# Tuning a nanobody against a bacterial YCII-related domain-containing protein

Target, a bacterial YCII-related domain-containing protein: MSDVTHYLYKIQPSRPEMLTHGPTPKEAEIVSQHFAYLKQLTEQGVVILAGRTLNTDESSFGIVILQADSETTARQVMNHDPAVKHEVMHAELFPYRIALMAQNDGP

Starting nanobody, numbered sequentially along its chain: EVQLVESGGGLVQTGGSLRLSCTASGSNTNFYWMGWYRQVPGTQYELVAGILSDGSTNYEDSVKGRFTISRDNAKNTLYLQMNSLKPEDTGMYYCAGYNLPFNQVSWGQGTQVTVSS

Predicted starting complex, target first:
Amino acid sequence: MSDVTHYLYKIQPSRPEMLTHGPTPKEAEIVSQHFAYLKQLTEQGVVILAGRTLNTDESSFGIVILQADSETTARQVMNHDPAVKHEVMHAELFPYRIALMAQNDGP
Amino acid sequence: EVQLVESGGGLVQTGGSLRLSCTASGSNTNFYWMGWYRQVPGTQYELVAGILSDGSTNYEDSVKGRFTISRDNAKNTLYLQMNSLKPEDTGMYYCAGYNLPFNQVSWGQGTQVTVSS
């Protein structure tokens, strides 16, 4: 049928206290690697958008919206995220449709 | 970007006191969480104390009652008051800040604390 070209993964801390009490040293290292991974993929155009909710209770979450030509490729991107790989965060992948997006991005 | 710069380390005798400071500069200095880590040579880093933007604090058990973390949001400065210092408090002390909008932890370069017996 229609080819799916976008995927979303929802990501949350495996330990909620990382947000309420601060990261452990290992968590801090991996969180920094996670940000660098997403920054690189965003610069490459693989990641369209990465962000997070600003609340700190257990309902908080991040999302990563990415382009991939298959679910297999999208899952590899998700599983290679350092936060997912080292289990500092857990993630779930969904096929995704960008229905609307604002175009005002300035110079 | 944000820079964290620590100061206030030094050499002190057992039972003495030091006050560490960490000043944040640059953009996005409104950290949700800030904290102090330390590393004793040859060991892993450990979290010494942390403070949330609402003022809530947490401490490692071995420093409770001796160390006090605080922040001055107007000066973008984090403090660690260290009293009743012991030789086992010797180490490199690092300031860290969690920048929630960017999901990033920023680190300072460290300041040495040495407690002589």

All structures and binding outcomes here were predicted by computation, and none was measured.

## L to F at position 52, P to T at 101, V to N at 105

This mutant ranked far lower than the starting design, which remained the incumbent. Originally, binder L52 in CDR2 lay against target T20. In CDR3, P101 grazed target R52 and L54, while V105 touched target A28 and hydrogen-bonded through its backbone to S32. The mutant could not be placed reliably, leaving its contacts unknown.

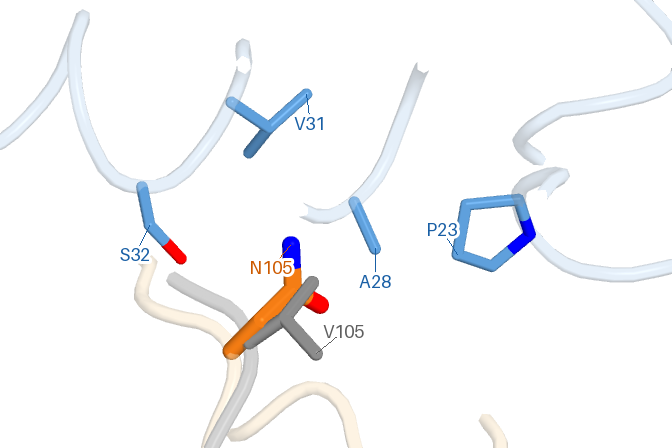
V to N at position 105, overlaid on the earlier pose, with the old side chain gray, the new orange, and target P23, A28, V31 and S32 blue. Only one of the repeated predictions is pictured each time, with dashes for its possible hydrogen bonds; a bond that most other predictions lack is treated as absent in the text.

## Y to D at position 98, L to G at 100, V to W at 105

These CDR3 changes were predicted to weaken binding. Binder Y98 had rested on target L19, and L100 on target R52. Aspartate and glycine offer less nonpolar surface, a plausible cost, although no dependable pose emerged.

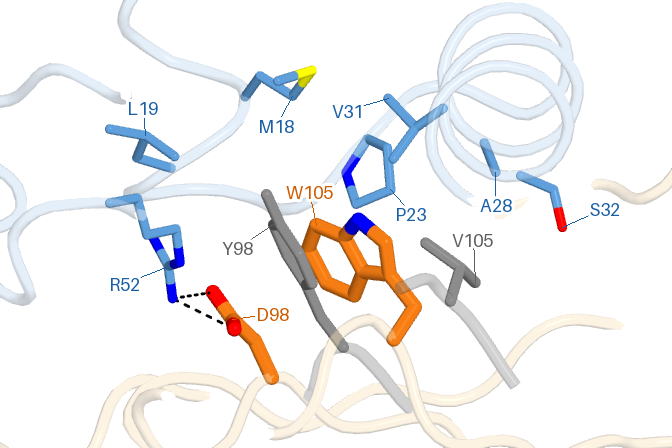
V to W at position 105 and Y to D at 98, near target L19, A28 and S32.

## N to Y at position 58, L to R at 100

The pair ranked lower, with uncertain placement. Binder N58 in CDR2 had only brushed target H21. Arginine at 100 may have been repelled by target R52, which leucine had contacted without bringing a charge.

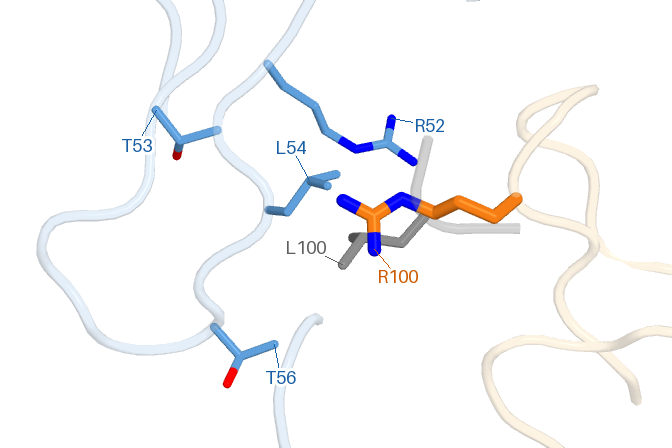
L to R at position 100, near target R52 and L54.

## Y to E at position 98, L to F at 100, F to H at 102

Much weaker binding was predicted. The replaced side chains had met target L19, R52 and F35, respectively. Making 98 and 102 more polar perhaps undermined hydrophobic packing, but the new contacts were unresolved.

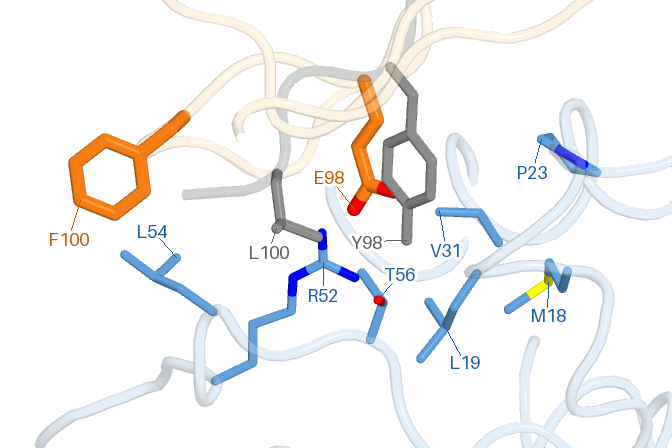
Y to E at position 98 and L to F at 100, near target L19 and R52.

## L to E at position 52, F to Y at 102, V to A at 105

This combination ranked far below the incumbent and lacked a trustworthy pose. Nonpolar side chains had covered target T20, F35 and A28. The added charge, extra hydroxyl or shorter side chain could each have contributed.

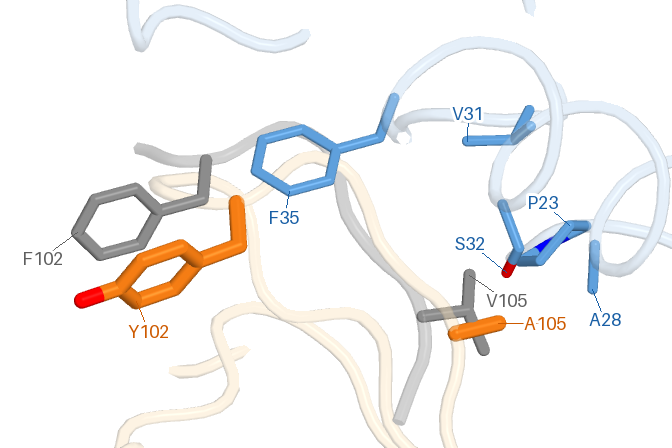
V to A at position 105 and F to Y at 102, near target A28 and F35.

## N to G at position 58, Y to R at 98, F to D at 102

The changes were predicted to weaken binding greatly. Charges replaced the binder rings facing target L19 and F35. Burying charge against hydrophobic residues is usually costly, though the modelled complex was too uncertain to confirm this.

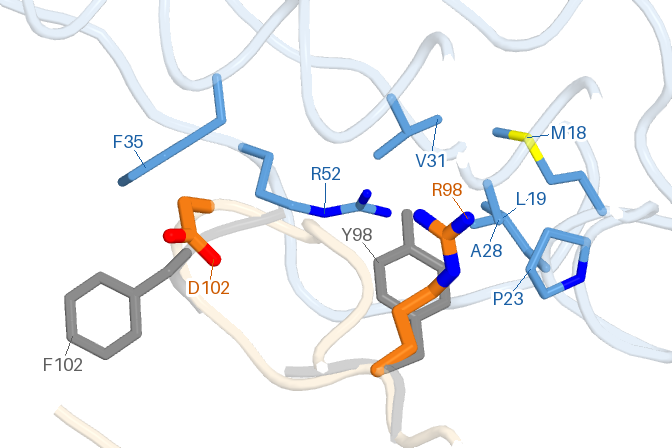
Y to R at position 98 and F to D at 102, overlaid on the earlier pose near target L19 and F35.

## L to Y at position 100, F to A at 102, N to G at 103

This mutant ranked lower, and its orientation was unclear. Glycine could not reproduce the side-chain chemistry of binder N103, which had hydrogen-bonded to target H34, and alanine probably covered less of target F35.

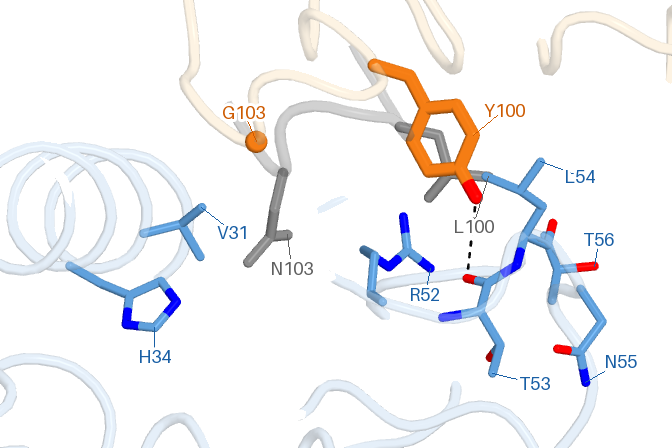
L to Y at position 100 and N to G at 103, near target H34 and R52.

## Y to E at position 98, L to G at 100, Q to I at 104

Predicted binding weakened. The original residues had leaned on target L19, R52 and F35, respectively. An acid at 98 with glycine at 100 may again have sacrificed packing, but no reliable structure showed this.

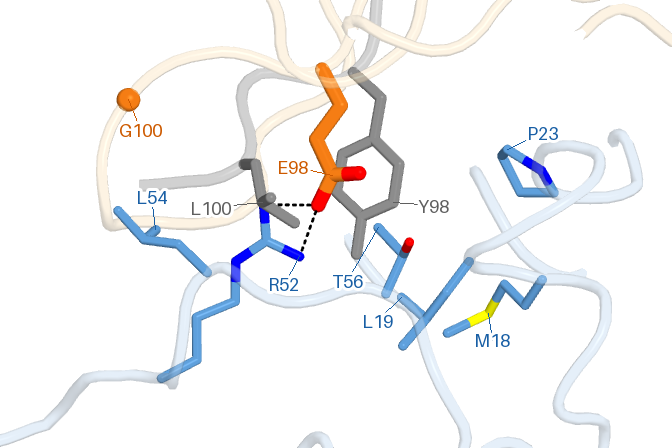
Y to E at position 98 and L to G at 100, near target L19 and R52.

## N to R at position 58, V to W at 105

The mutant was predicted to bind far more weakly. Tryptophan may have been too bulky for valine's place beside target A28. With the geometry unsettled, arginine near target H21 remained another possible cause.

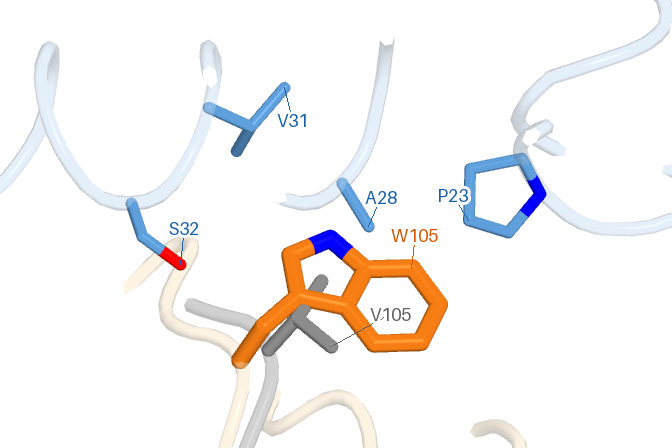
V to W at position 105, near target A28, V31 and S32.

## W to T at position 33, L to E at 100

These changes ranked far lower, so the starting design stayed the incumbent. Binder W33 in CDR1 had lain across target G22 and P23 and hydrogen-bonded to the H21 backbone. Threonine probably could not span that loop, and no credible pose showed whether glutamate paired with target R52.

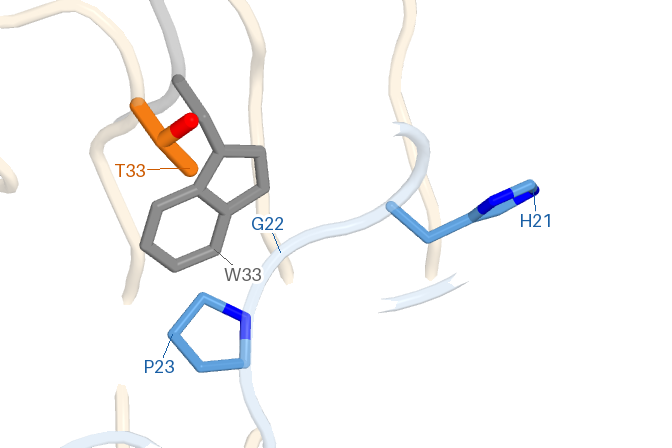
W to T at position 33, near target H21, G22 and P23.

## Y to H at position 32, D to G at 54

This pair was predicted to strengthen binding and became the incumbent. In CDR1, histidine kept tyrosine's hydrogen bond to the target L19 backbone but lost its bond and packing with T56. Binder position 54, in CDR2, made no consistent contact before or after. The contacts did not explain the gain.

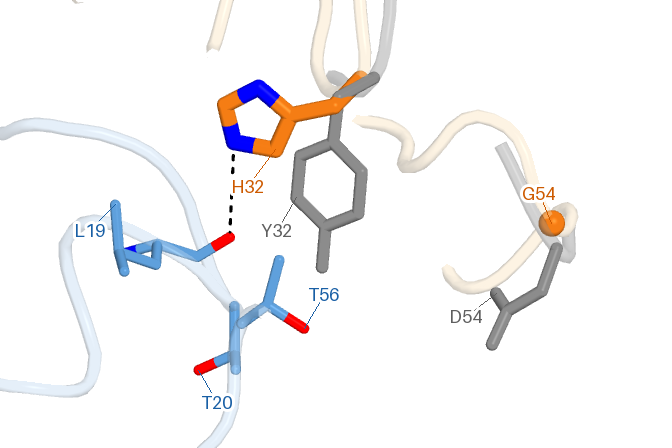
Y to H at position 32 and D to G at 54, with target L19, T20 and T56.

## P to A at position 101, F to L at 102, Q to N at 104

The mutant ranked far higher, and all three changes were carried forward. Alanine only skimmed target R52 and L54, whereas proline had pressed against L54. The smaller L102 and N104 both stayed on target F35.

Elsewhere, binder N103 gained a hydrogen bond and packing with target R52, and Y98 reached target M18, although W33 lost its bond to target H21. Removing proline's constraint and trimming its neighbours may together have let CDR3 settle more closely.

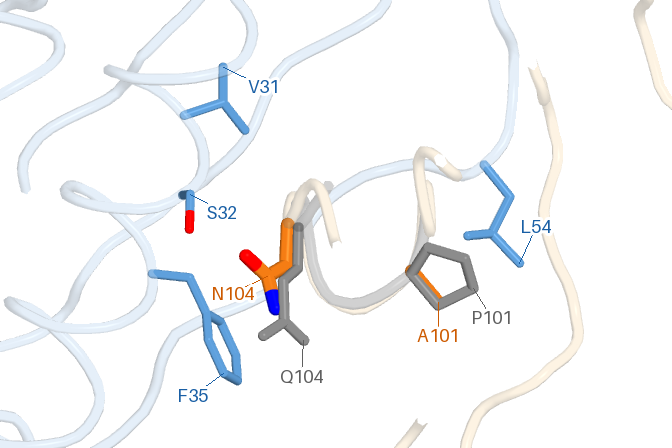
Q to N at position 104 and P to A at 101, near target F35 and L54.

## S to K at position 53, T to A at 57, N to D at 58

Tighter binding was predicted, making this CDR2 mutant the incumbent. Positions 53 and 57 had no lasting target contact in either form, and aspartate, like asparagine, scarcely reached target H21. The contacts left the improvement unexplained.

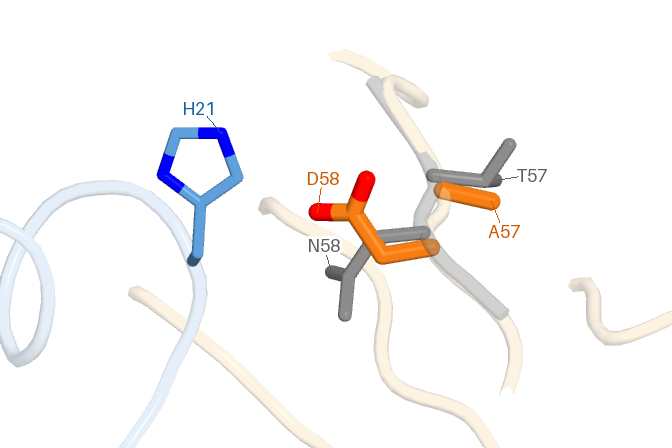
N to D at position 58 and T to A at 57, with target H21.

## N to W at position 103, N to I at 104

This pair ranked far lower than the new incumbent. Tryptophan lay against target H34, R52 and G62 but lacked asparagine's hydrogen bonds to H34 and R52. Isoleucine still met target F35, while binder Y98 lost target M18 and P23. Added bulk apparently could not repay those losses.

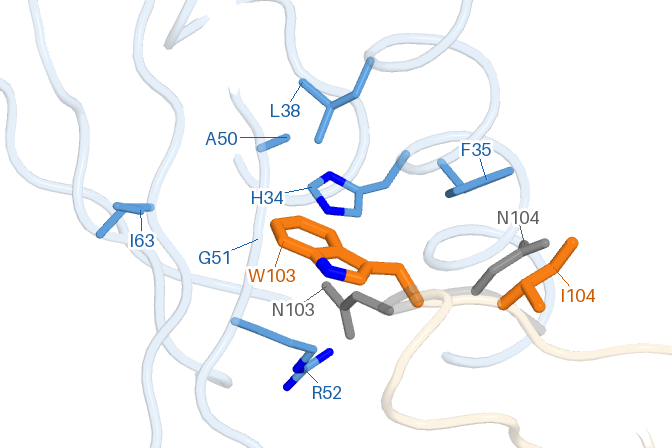
N to W at position 103 and N to I at 104, near target H34, F35 and R52.

## N to D at position 103, N to Y at 104

The mutant was predicted to bind more weakly. Aspartate formed a salt bridge with target R52 but gave up the bond to H34. Tyrosine touched target S32 as well as F35, and binder Y98 and L100 gained target V31 and L19, respectively. Bridging H34 and R52 may have mattered more than these additions, though tyrosine's effect was not isolated.

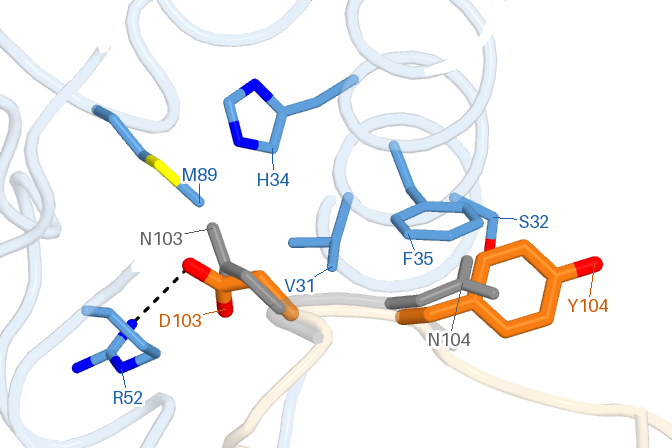
N to D at position 103 and N to Y at 104, near target H34, F35 and R52.

## L to F at position 52, L to F at 100, A to P at 101

These changes were predicted to weaken binding sharply. Binder F52 added target H21 to its contacts, F100 added target L19 and T56, and proline regained target L54. Binder Y98, however, lost target M18. Larger rings or a stiffer loop may have shifted CDR3 unfavorably.

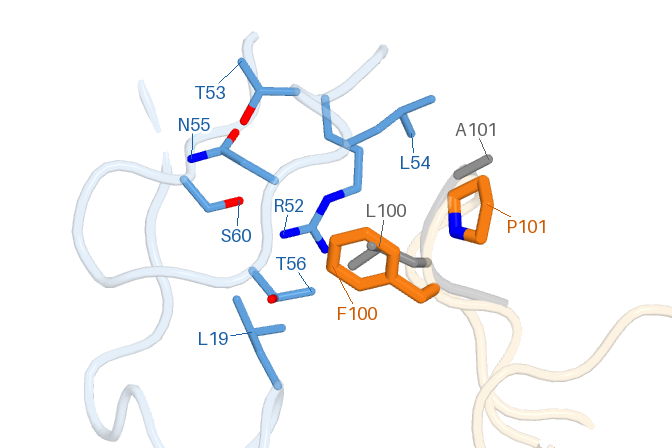
L to F at position 100 and A to P at 101, near target L19, R52, L54 and T56.

## Y to F at position 98, N to G at 104, V to A at 105

This mutant ranked much lower. Without its hydroxyl, residue 98 traded target L19 for V31. Glycine hardly reached target F35, and alanine lost target V31 while keeping A28 and the backbone bond to S32. Together, the changes probably left too loose a fit against the target helix.

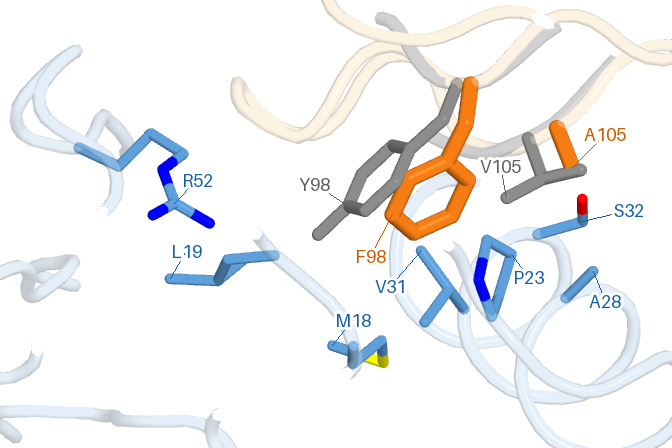
Y to F at position 98 and V to A at 105, near target L19, A28 and V31.

## D to K at position 58, N to D at 103, N to Y at 104

Weaker binding was predicted, and the incumbent stood. Lysine made fuller contact with target H21, and tyrosine met S32 and F35. Aspartate again paired with target R52 without hydrogen-bonding to H34. Binder Y98 exchanged target M18 for V31, which binder V105 no longer touched. Adding lysine did not rescue the changes at 103 and 104.

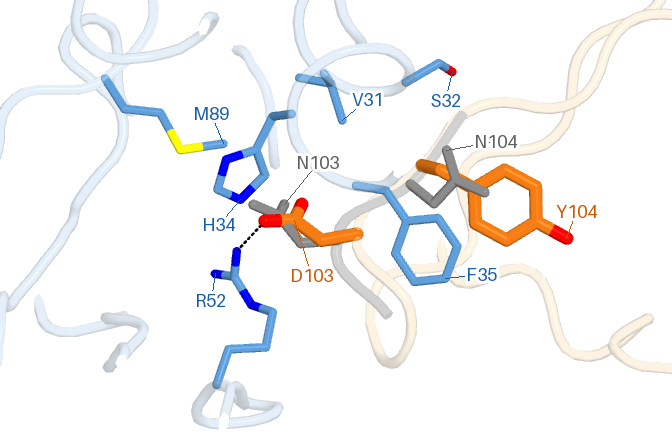
N to D at position 103 and N to Y at 104, near target S32, H34, F35 and R52.

## The final design and what the predictions favored

The best design ranked far above the start. It carried H32, K53, G54, A57, D58, A101, L102 and N104, all acquired in groups, so their individual contributions remained unknown.

Final nanobody: EVQLVESGGGLVQTGGSLRLSCTASGSNTNFHWMGWYRQVPGTQYELVAGILKGGSADYEDSVKGRFTISRDNAKNTLYLQMNSLKPEDTGMYYCAGYNLALNNVSWGQGTQVTVSS

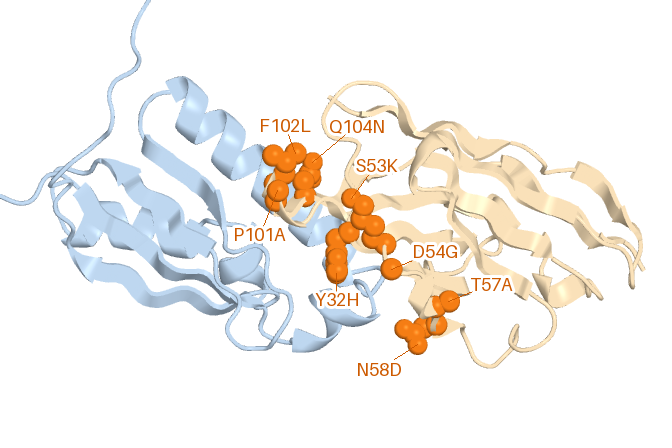
The final complex, with the target pale blue, the binder pale orange and side chains differing from the start as orange spheres.

Along target M18 to P25, the predictions favored mostly ring-bearing binder residues. Y98 covered target M18, L19 and P23, W33 covered H21 to P23, and L52 met T20. Framework Y37 and Y45 lay against target P25, while binder H32 and Y37 hydrogen-bonded to the target backbone.

Elsewhere in CDR3, they favored moderately sized side chains: leucine at 100 against target R52 and L54, alanine at 101, leucine at 102 and asparagine at 104 against target F35, and valine at 105 against target A28 and V31, with framework W107 also on A28. At 103 they favored a neutral amide bridging target H34 and R52.

The predictions disfavored combinations that put charge at 98 or 100, enlarged 100 or 105, shrank 33 or 105, or replaced N103. Extra contacts alone did not ensure tighter predicted binding.